# Nanobody variants against a cyanobacterial NUDIX domain-containing protein

Target, a NUDIX domain-containing protein from Cyanophyceae: MPKITCGVFLMTKQGIFLVLKKSKNGEYDIPKGQMEEEHNNDELKCALDELKQETGILPNEIELDEDFRYEYNDPDGTKVIFLGWLDEEREIKLSSEHKDYKWKKWNPPHNIRKGWLNSLLEELDKYLN

Starting nanobody: EVQLVESGGGLVQPGGSLRLSCAASGFTFSLYAMHWVRQAPGKGLEWIGRIFLYLATAYAPSLKSLVTISRDNSKNTLYLQMNSLRAEDTATYYCVRIKYRVYRPPIVHWGQGTTVTVSS

Folding the sequences together gives this model.
């Protein structure tokens, strides 16, 4: 069965967003992870659990933007990304899956990583502007 | 259409307590952080606090010991409990939904407000 990966694109209220850098290959990433049985097909629960695991940011520290849900489908599976708002940038407690992070200024167009991430950034540009 | 309707305001004596309600409709209430804001006569807006989708709260530091924000997602209702009321708490109280944007003012949906008057 195709897997479902859920994540949060995290924006501060100052227009600064979080990107991560994968330990495995150095590719840019956002907090996300694979849906497991414990999530009971709840995409938002999955996304928020992965946010906590990969950054230390608690669901109770962000304001979810209910009107934004991004879906990207390819043969390997589906990515579902939500938009979360944080009051300000902070230090990130990375998991072993990521080796670095950066808070980047929102100034589209962005060209960060071909495929789903650049596609997500384009959809966010339409939504936020 | 987003609608927010506050109730429970009125006249109360100093030292008293009051609970305000905000009935929400036209959106998925349980997925939004919700805010309380007040405006005393002749004064600017004062943010009171917010409650997140998993019930954690944050408050203005000066009001933290005096107010409690809660919600009942099954009734689409937001609450503000106020204790030890003082004359300076006289204000119109609003529940607020905020939709953030980048480089533009947030879209703010206001209720009509409910007026609390603290007077002996």

The site centres on an acidic target loop, Pro59 to Asp67, with helix residues Leu44 and Leu48 and a hydrophobic group of Met11, Trp85 and Trp106 nearby. The nanobody meets it with three binding loops, CDR1, CDR2 and CDR3. Numbering is sequential along each chain and follows no antibody scheme.

All structures and effects on binding are computed, not measured. Each step makes replacements in the template, the best design so far.

## CDR1 and the rest of the binding face

Q: Step 1. How is predicted binding affected by T28Y?

A: Very negatively. Binder Thr28, in CDR1, has no steady target contact, and with tyrosine the complex cannot be modelled confidently. The large ring may be hard to accommodate, but no lost contact explains the result.

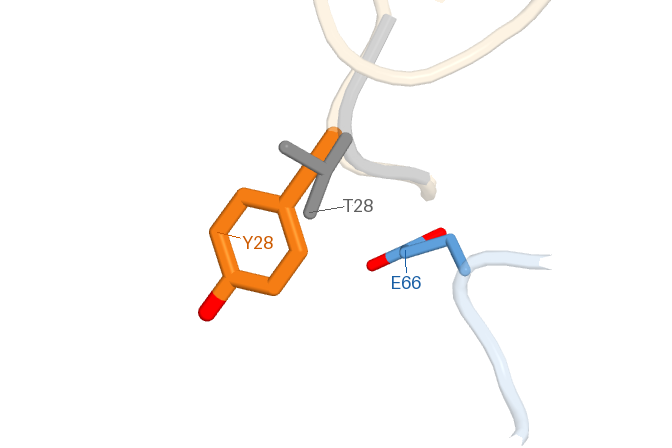
T28Y near target Glu66, with the variant laid onto the earlier pose; the old side chain is gray, the new one orange and the target blue. These views use one predicted model apiece and draw its polar contacts as dashes; some don't hold up in repeat predictions, and the text doesn't count them.

Q: Step 2. Claim: the Y32F, Y54L variant is a better predicted binder than the template. Agree or disagree?

A: Disagree; it is predicted to bind far worse. In the template, Tyr32 packs against target Glu66 and hydrogen-bonds to Asp67, while CDR2's Tyr54 rests on target Leu48. Both replacements remove a hydroxyl, and leucine also gives up the ring. Either could matter, and the variant's placement is uncertain.

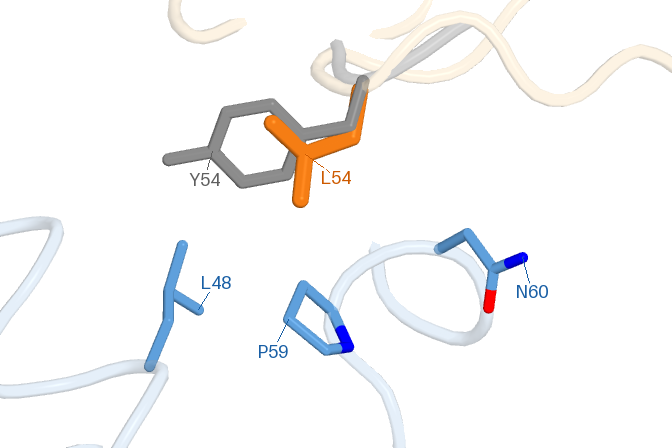
Y54L with target Leu48, Pro59 and Asn60.

Q: Step 3. Would T28N with L31S likely compromise the binder's hold on the target?

A: Yes, the predicted hold weakens greatly. Binder Leu31 lies against target Glu66, whereas Thr28 has no regular partner. Shortening the leucine may sacrifice packing, though no reliable pose emerges to confirm it.

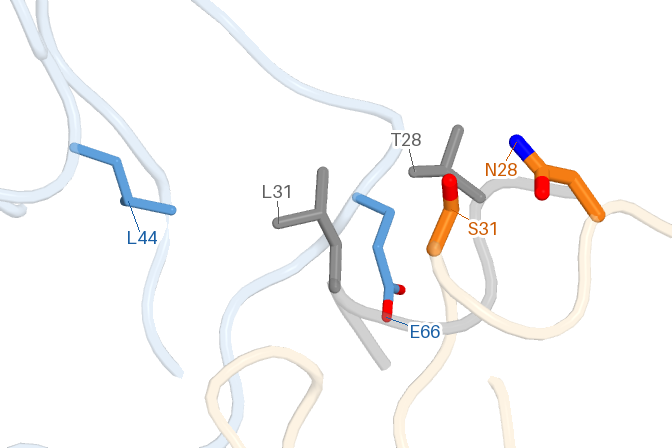
L31S and T28N with target Leu44 and Glu66.

Q: Step 4. How is predicted binding affected by A33S, Y100W, Y103K and R104N together?

A: Negatively. Binder Ala33 touches target Glu63. In CDR3, Tyr100 hydrogen-bonds to target Lys13 and Glu63, while binder Tyr103 and Arg104 bond to the target backbone at Trp106 and Asn129, respectively. Tryptophan lacks tyrosine's hydroxyl, a plausible cost, but four replacements and an uncertain pose leave the cause open.

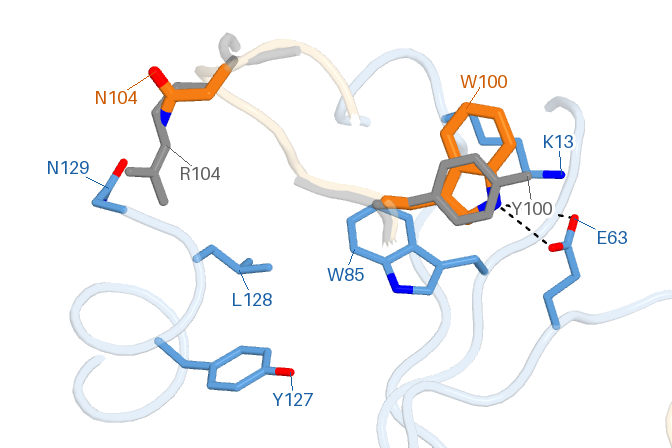
Y100W and R104N with target Lys13, Glu63, Trp85, Tyr127, Leu128 and Asn129.

Q: Step 5. Claim: L31S alone makes a better predicted binder than the template. Agree or disagree?

A: Disagree; computed binding is far worse. Serine offers target Glu66 less packing surface than leucine, which may be why no dependable pose forms. In this template, L31S is enough to produce a loss like that of step 3.

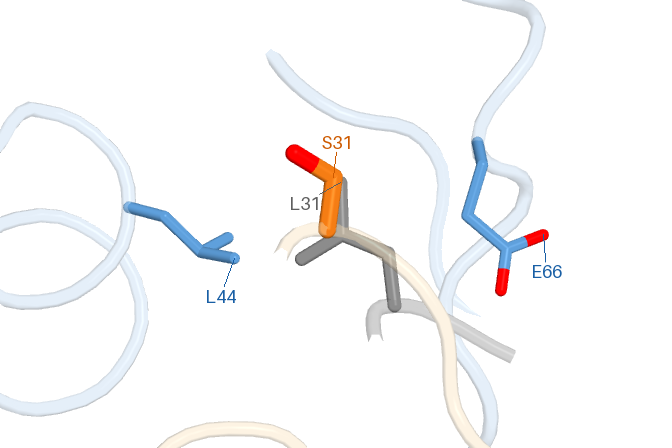
L31S with target Leu44 and Glu66.

Q: Step 6. Would L31D likely compromise the binder's hold?

A: Yes, a severe loss is expected. The leucine against target Glu66 becomes a shorter, negatively charged residue. Repulsion may compound lost packing, although the new contacts are unresolved. The starting design remains the template.

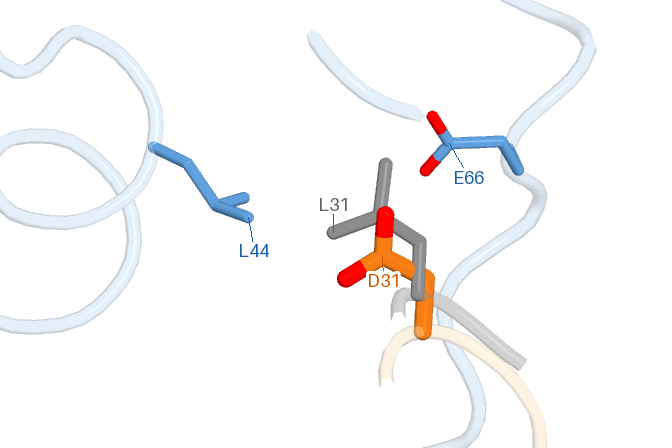
L31D with target Leu44 and Glu66.

## CDR2 and its neighbours along the acidic loop

Q: Step 7. How is predicted binding affected by L53I?

A: Positively, and this variant becomes the template. Binder Leu53 only grazes target Leu44, whereas Ile53 packs against target Leu64. Binder Phe52 gains contact with target Glu61, and binder Tyr54 gains a backbone hydrogen bond to Asn60, though Val102 in CDR3 loses target Leu128. Isoleucine branches closer to the backbone, which may seat CDR2 better along the loop.

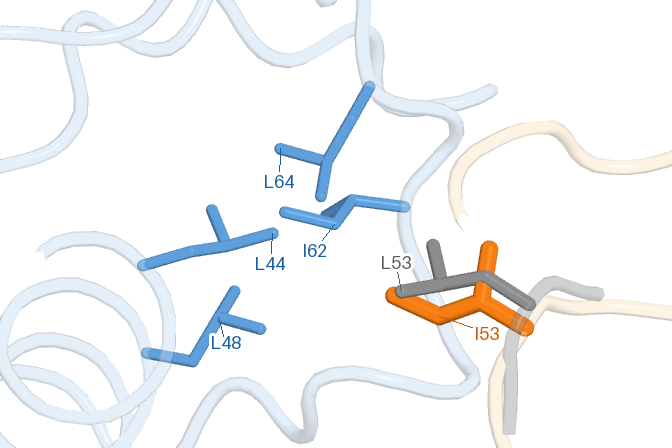
L53I with target Leu44, Leu48, Ile62 and Leu64.

Q: Step 8. Claim: the F52R, Y100R, R101V, Y103I variant is a better predicted binder than the template. Agree or disagree?

A: Disagree; modelled binding is far worse. Three binder aromatics disappear: Phe52 along target residues 60 to 63, Tyr100 against target Lys13, Glu63 and Trp85, and Tyr103 against target Trp106. Binder Arg101 only brushes Trp85. Arginines might seem suited to an acidic site, yet may not reproduce the rings' fit. Without a trustworthy pose, the individual effects remain unclear.

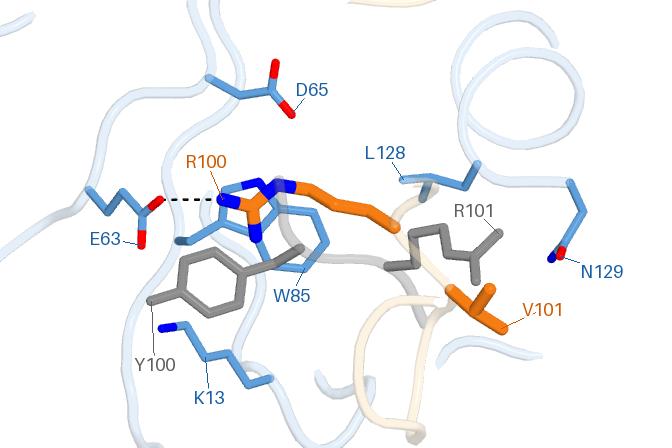
Y100R and R101V with target Lys13, Glu63, Asp65, Trp85, Leu128 and Asn129.

Q: Step 9. Would L31S with L55G likely compromise the binder's hold?

A: Yes, the predicted hold is far weaker. Binder Leu31 again gives up its bulk beside target Glu66. Binder Leu55 scarcely reaches target Asn60, but glycine there could loosen CDR2. The variant cannot be placed confidently, so both explanations are tentative.

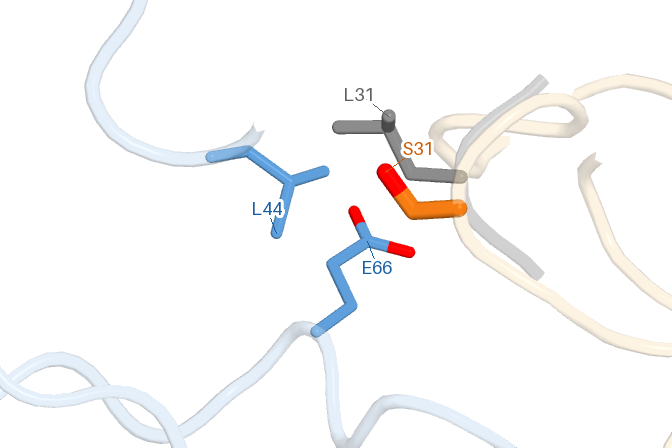
L31S with target Leu44 and Glu66.

Q: Step 10. How is predicted binding affected by L31S with A58D?

A: Positively, and both enter the template. Ser31 keeps the packing against target Glu66 and adds a hydrogen bond to it. Binder Tyr32 gains bonds to the target backbone at Glu66 and Asp67, and binder Arg97 forms a salt bridge with Asp67. Binder Ala58 has no steady partner, while Asp58 sits near the like charge of target Asp87, which explains no gain.

Serine at 31 accompanies large losses in steps 3, 5 and 9, so its effect appears to depend on context, here including Ile53 and Asp58. Neither new replacement earns the credit alone.

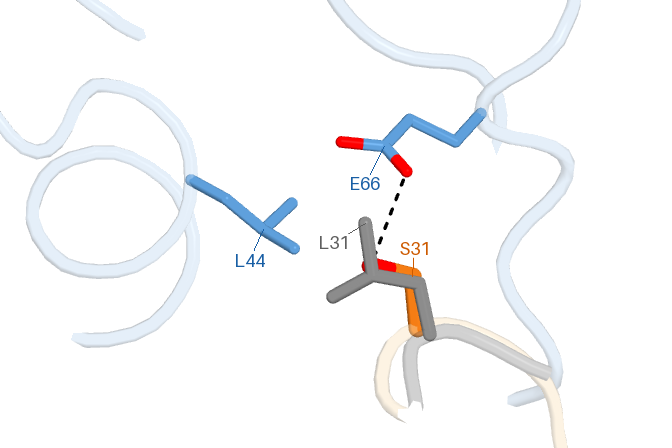
L31S with target Leu44 and Glu66.

Q: Step 11. Claim: the T28N, Y32G, Y54E, A56G variant is a better predicted binder than the template. Agree or disagree?

A: Agree; it is predicted to bind better, and all four carry forward. Asn28 packs against target Glu66, which threonine only skims. Gly32 gives up tyrosine's hydrogen bonds and Ser31 loses its own, but binder Arg97 gains a salt bridge to Glu66.

In CDR2, Glu54 retains tyrosine's contact with target Pro59 and its backbone bond to Asn60. Gly56 trades alanine's packing against Asn60 for a backbone bond. The smaller residues may let both loops settle more favorably, although the gain belongs to the set.

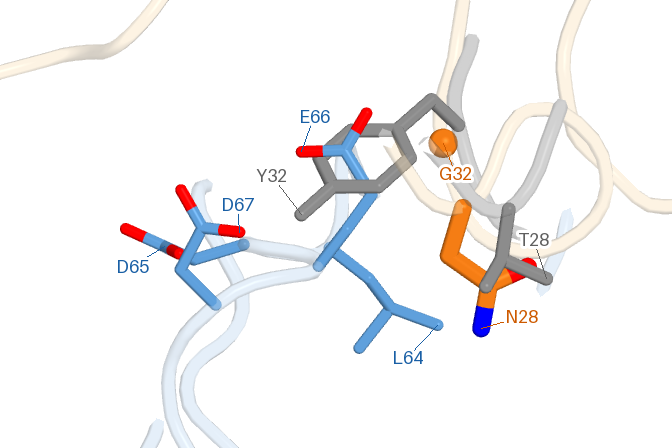
Y32G and T28N with target Leu64, Asp65, Glu66 and Asp67.

## Around target Trp106, Asn60 and Glu66

Q: Step 12. Would G56T with Y103L likely compromise the binder's hold?

A: Yes, the computed hold falls sharply. Thr56 touches target Asn60 but lacks glycine's backbone bond. Leu103 loses tyrosine's packing and hydrogen bonds at target Gly15 and Trp106. Binder Phe52 also leaves target Glu61, and binder Asp58 is no longer near Asp87, suggesting that CDR2 shifts.

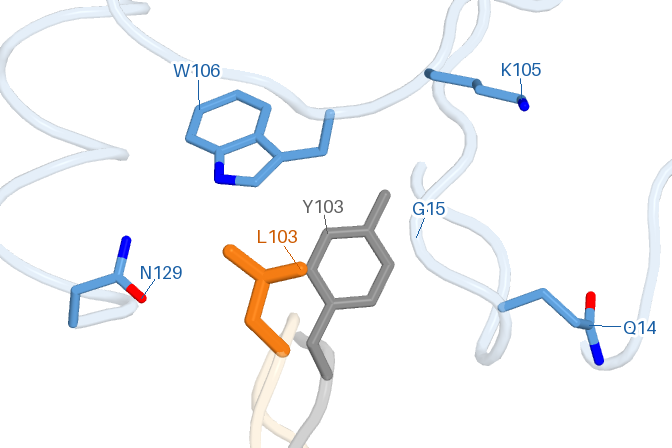
Y103L with target Gln14, Gly15, Lys105, Trp106 and Asn129.

Q: Step 13. How is predicted binding affected by Y103G?

A: It isn't, really, and the template stays. Gly103 also loses the contacts with target Gly15 and Trp106, so they appear dispensable here. This points toward Thr56 as the problem in step 12, though a penalty specific to Leu103 remains possible.

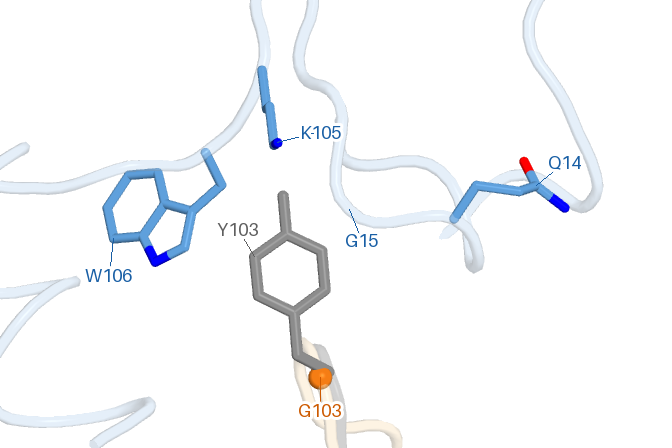
Y103G with target Gln14, Gly15, Lys105 and Trp106.

Q: Step 14. Claim: the N28T, G32Y, L55G, G56A variant is a better predicted binder than the template. Agree or disagree?

A: Disagree; expected binding is far worse. The pose changes and none of the four positions keeps a steady contact, ending Asn28's packing against target Glu66 and Gly56's bond to target Asn60. Three replacements restore earlier residues, which casts suspicion on Gly55, also present in step 9, without isolating it.

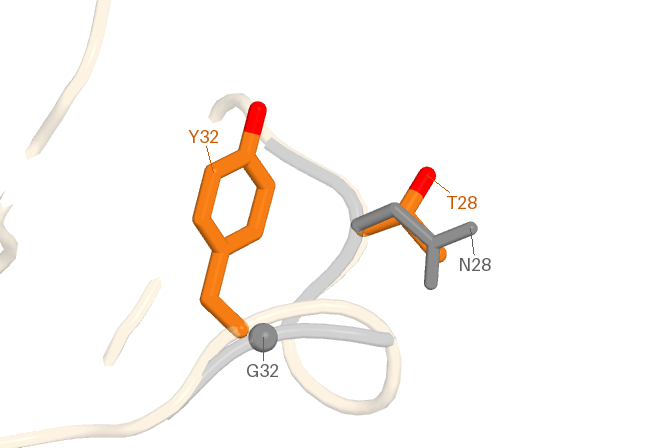
G32Y and N28T, with the old binder laid onto the new pose and no target residue close enough to draw.

Q: Step 15. Would S31M, R97K, Y103F and R104H together likely compromise the binder's hold?

A: Unlikely; the predicted hold stays about the same, and the template is kept. Met31 packs against target Glu66 and Phe82, where Ser31 makes only glancing contacts. Lys97 retains the salt bridge to target Glu66 but not Asp67. Phe103 touches target Trp106 without tyrosine's hydrogen bonds, and His104 loses target Asn129. Added packing may offset the lost polar contacts.

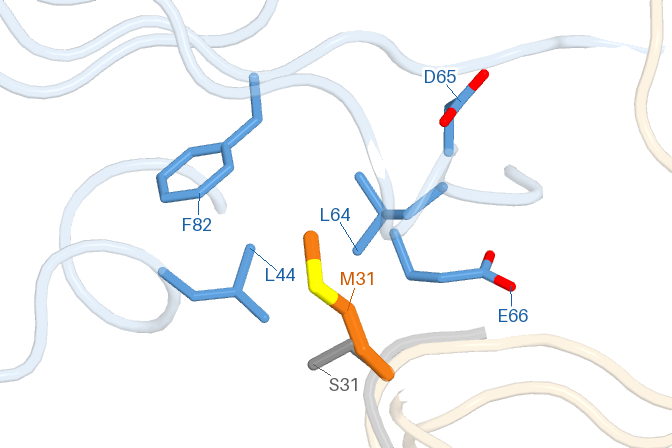
S31M with target Leu44, Leu64, Asp65, Glu66 and Phe82.

## The whole interface

The best design is the template from step 11, predicted to bind far better than the start. It carries T28N, L31S, Y32G, L53I, Y54E, A56G and A58D.

Final sequence: EVQLVESGGGLVQPGGSLRLSCAASGFNFSSGAMHWVRQAPGKGLEWIGRIFIELGTDYAPSLKSLVTISRDNSKNTLYLQMNSLRAEDTATYYCVRIKYRVYRPPIVHWGQGTTVTVSS

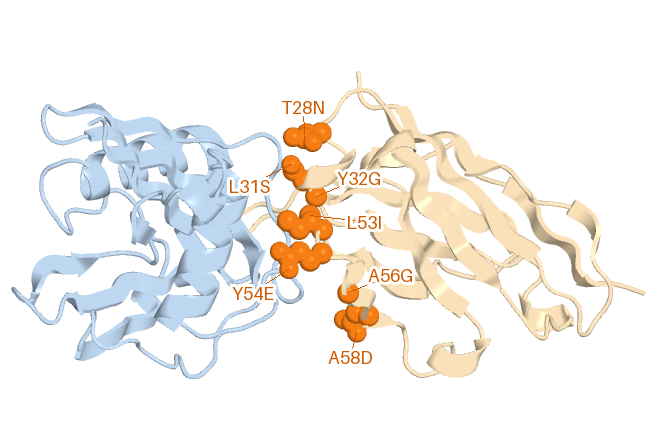
The final complex, with the target pale blue, the binder pale orange and side chains that differ from the start as orange spheres.

The predictions favor a binder that meets the target's acids with positive charges and hydrogen-bond donors: Arg50 for target Glu63 and Asp87, His35 for Glu63, Arg97 for Glu66 and Asp67, and Lys99 for Asp65 and Asp67. Packing comes from the binder's aromatic Phe52 and Tyr100 and hydrophobic Val102, with isoleucine preferred over leucine at 53. Glycine at 56 appears to suit backbone bonding to target Asn60.

Small or polar residues at binder positions 28, 31 and 32 are favored in combination with the CDR2 changes, while position 103 can do without its ring. The predictions argue against Tyr28, Asp31 or a lone Ser31 in the starting binder. Less certainly, because the replacements come in groups, they also disfavor Gly55, Thr56 and replacing Phe52 or Tyr100.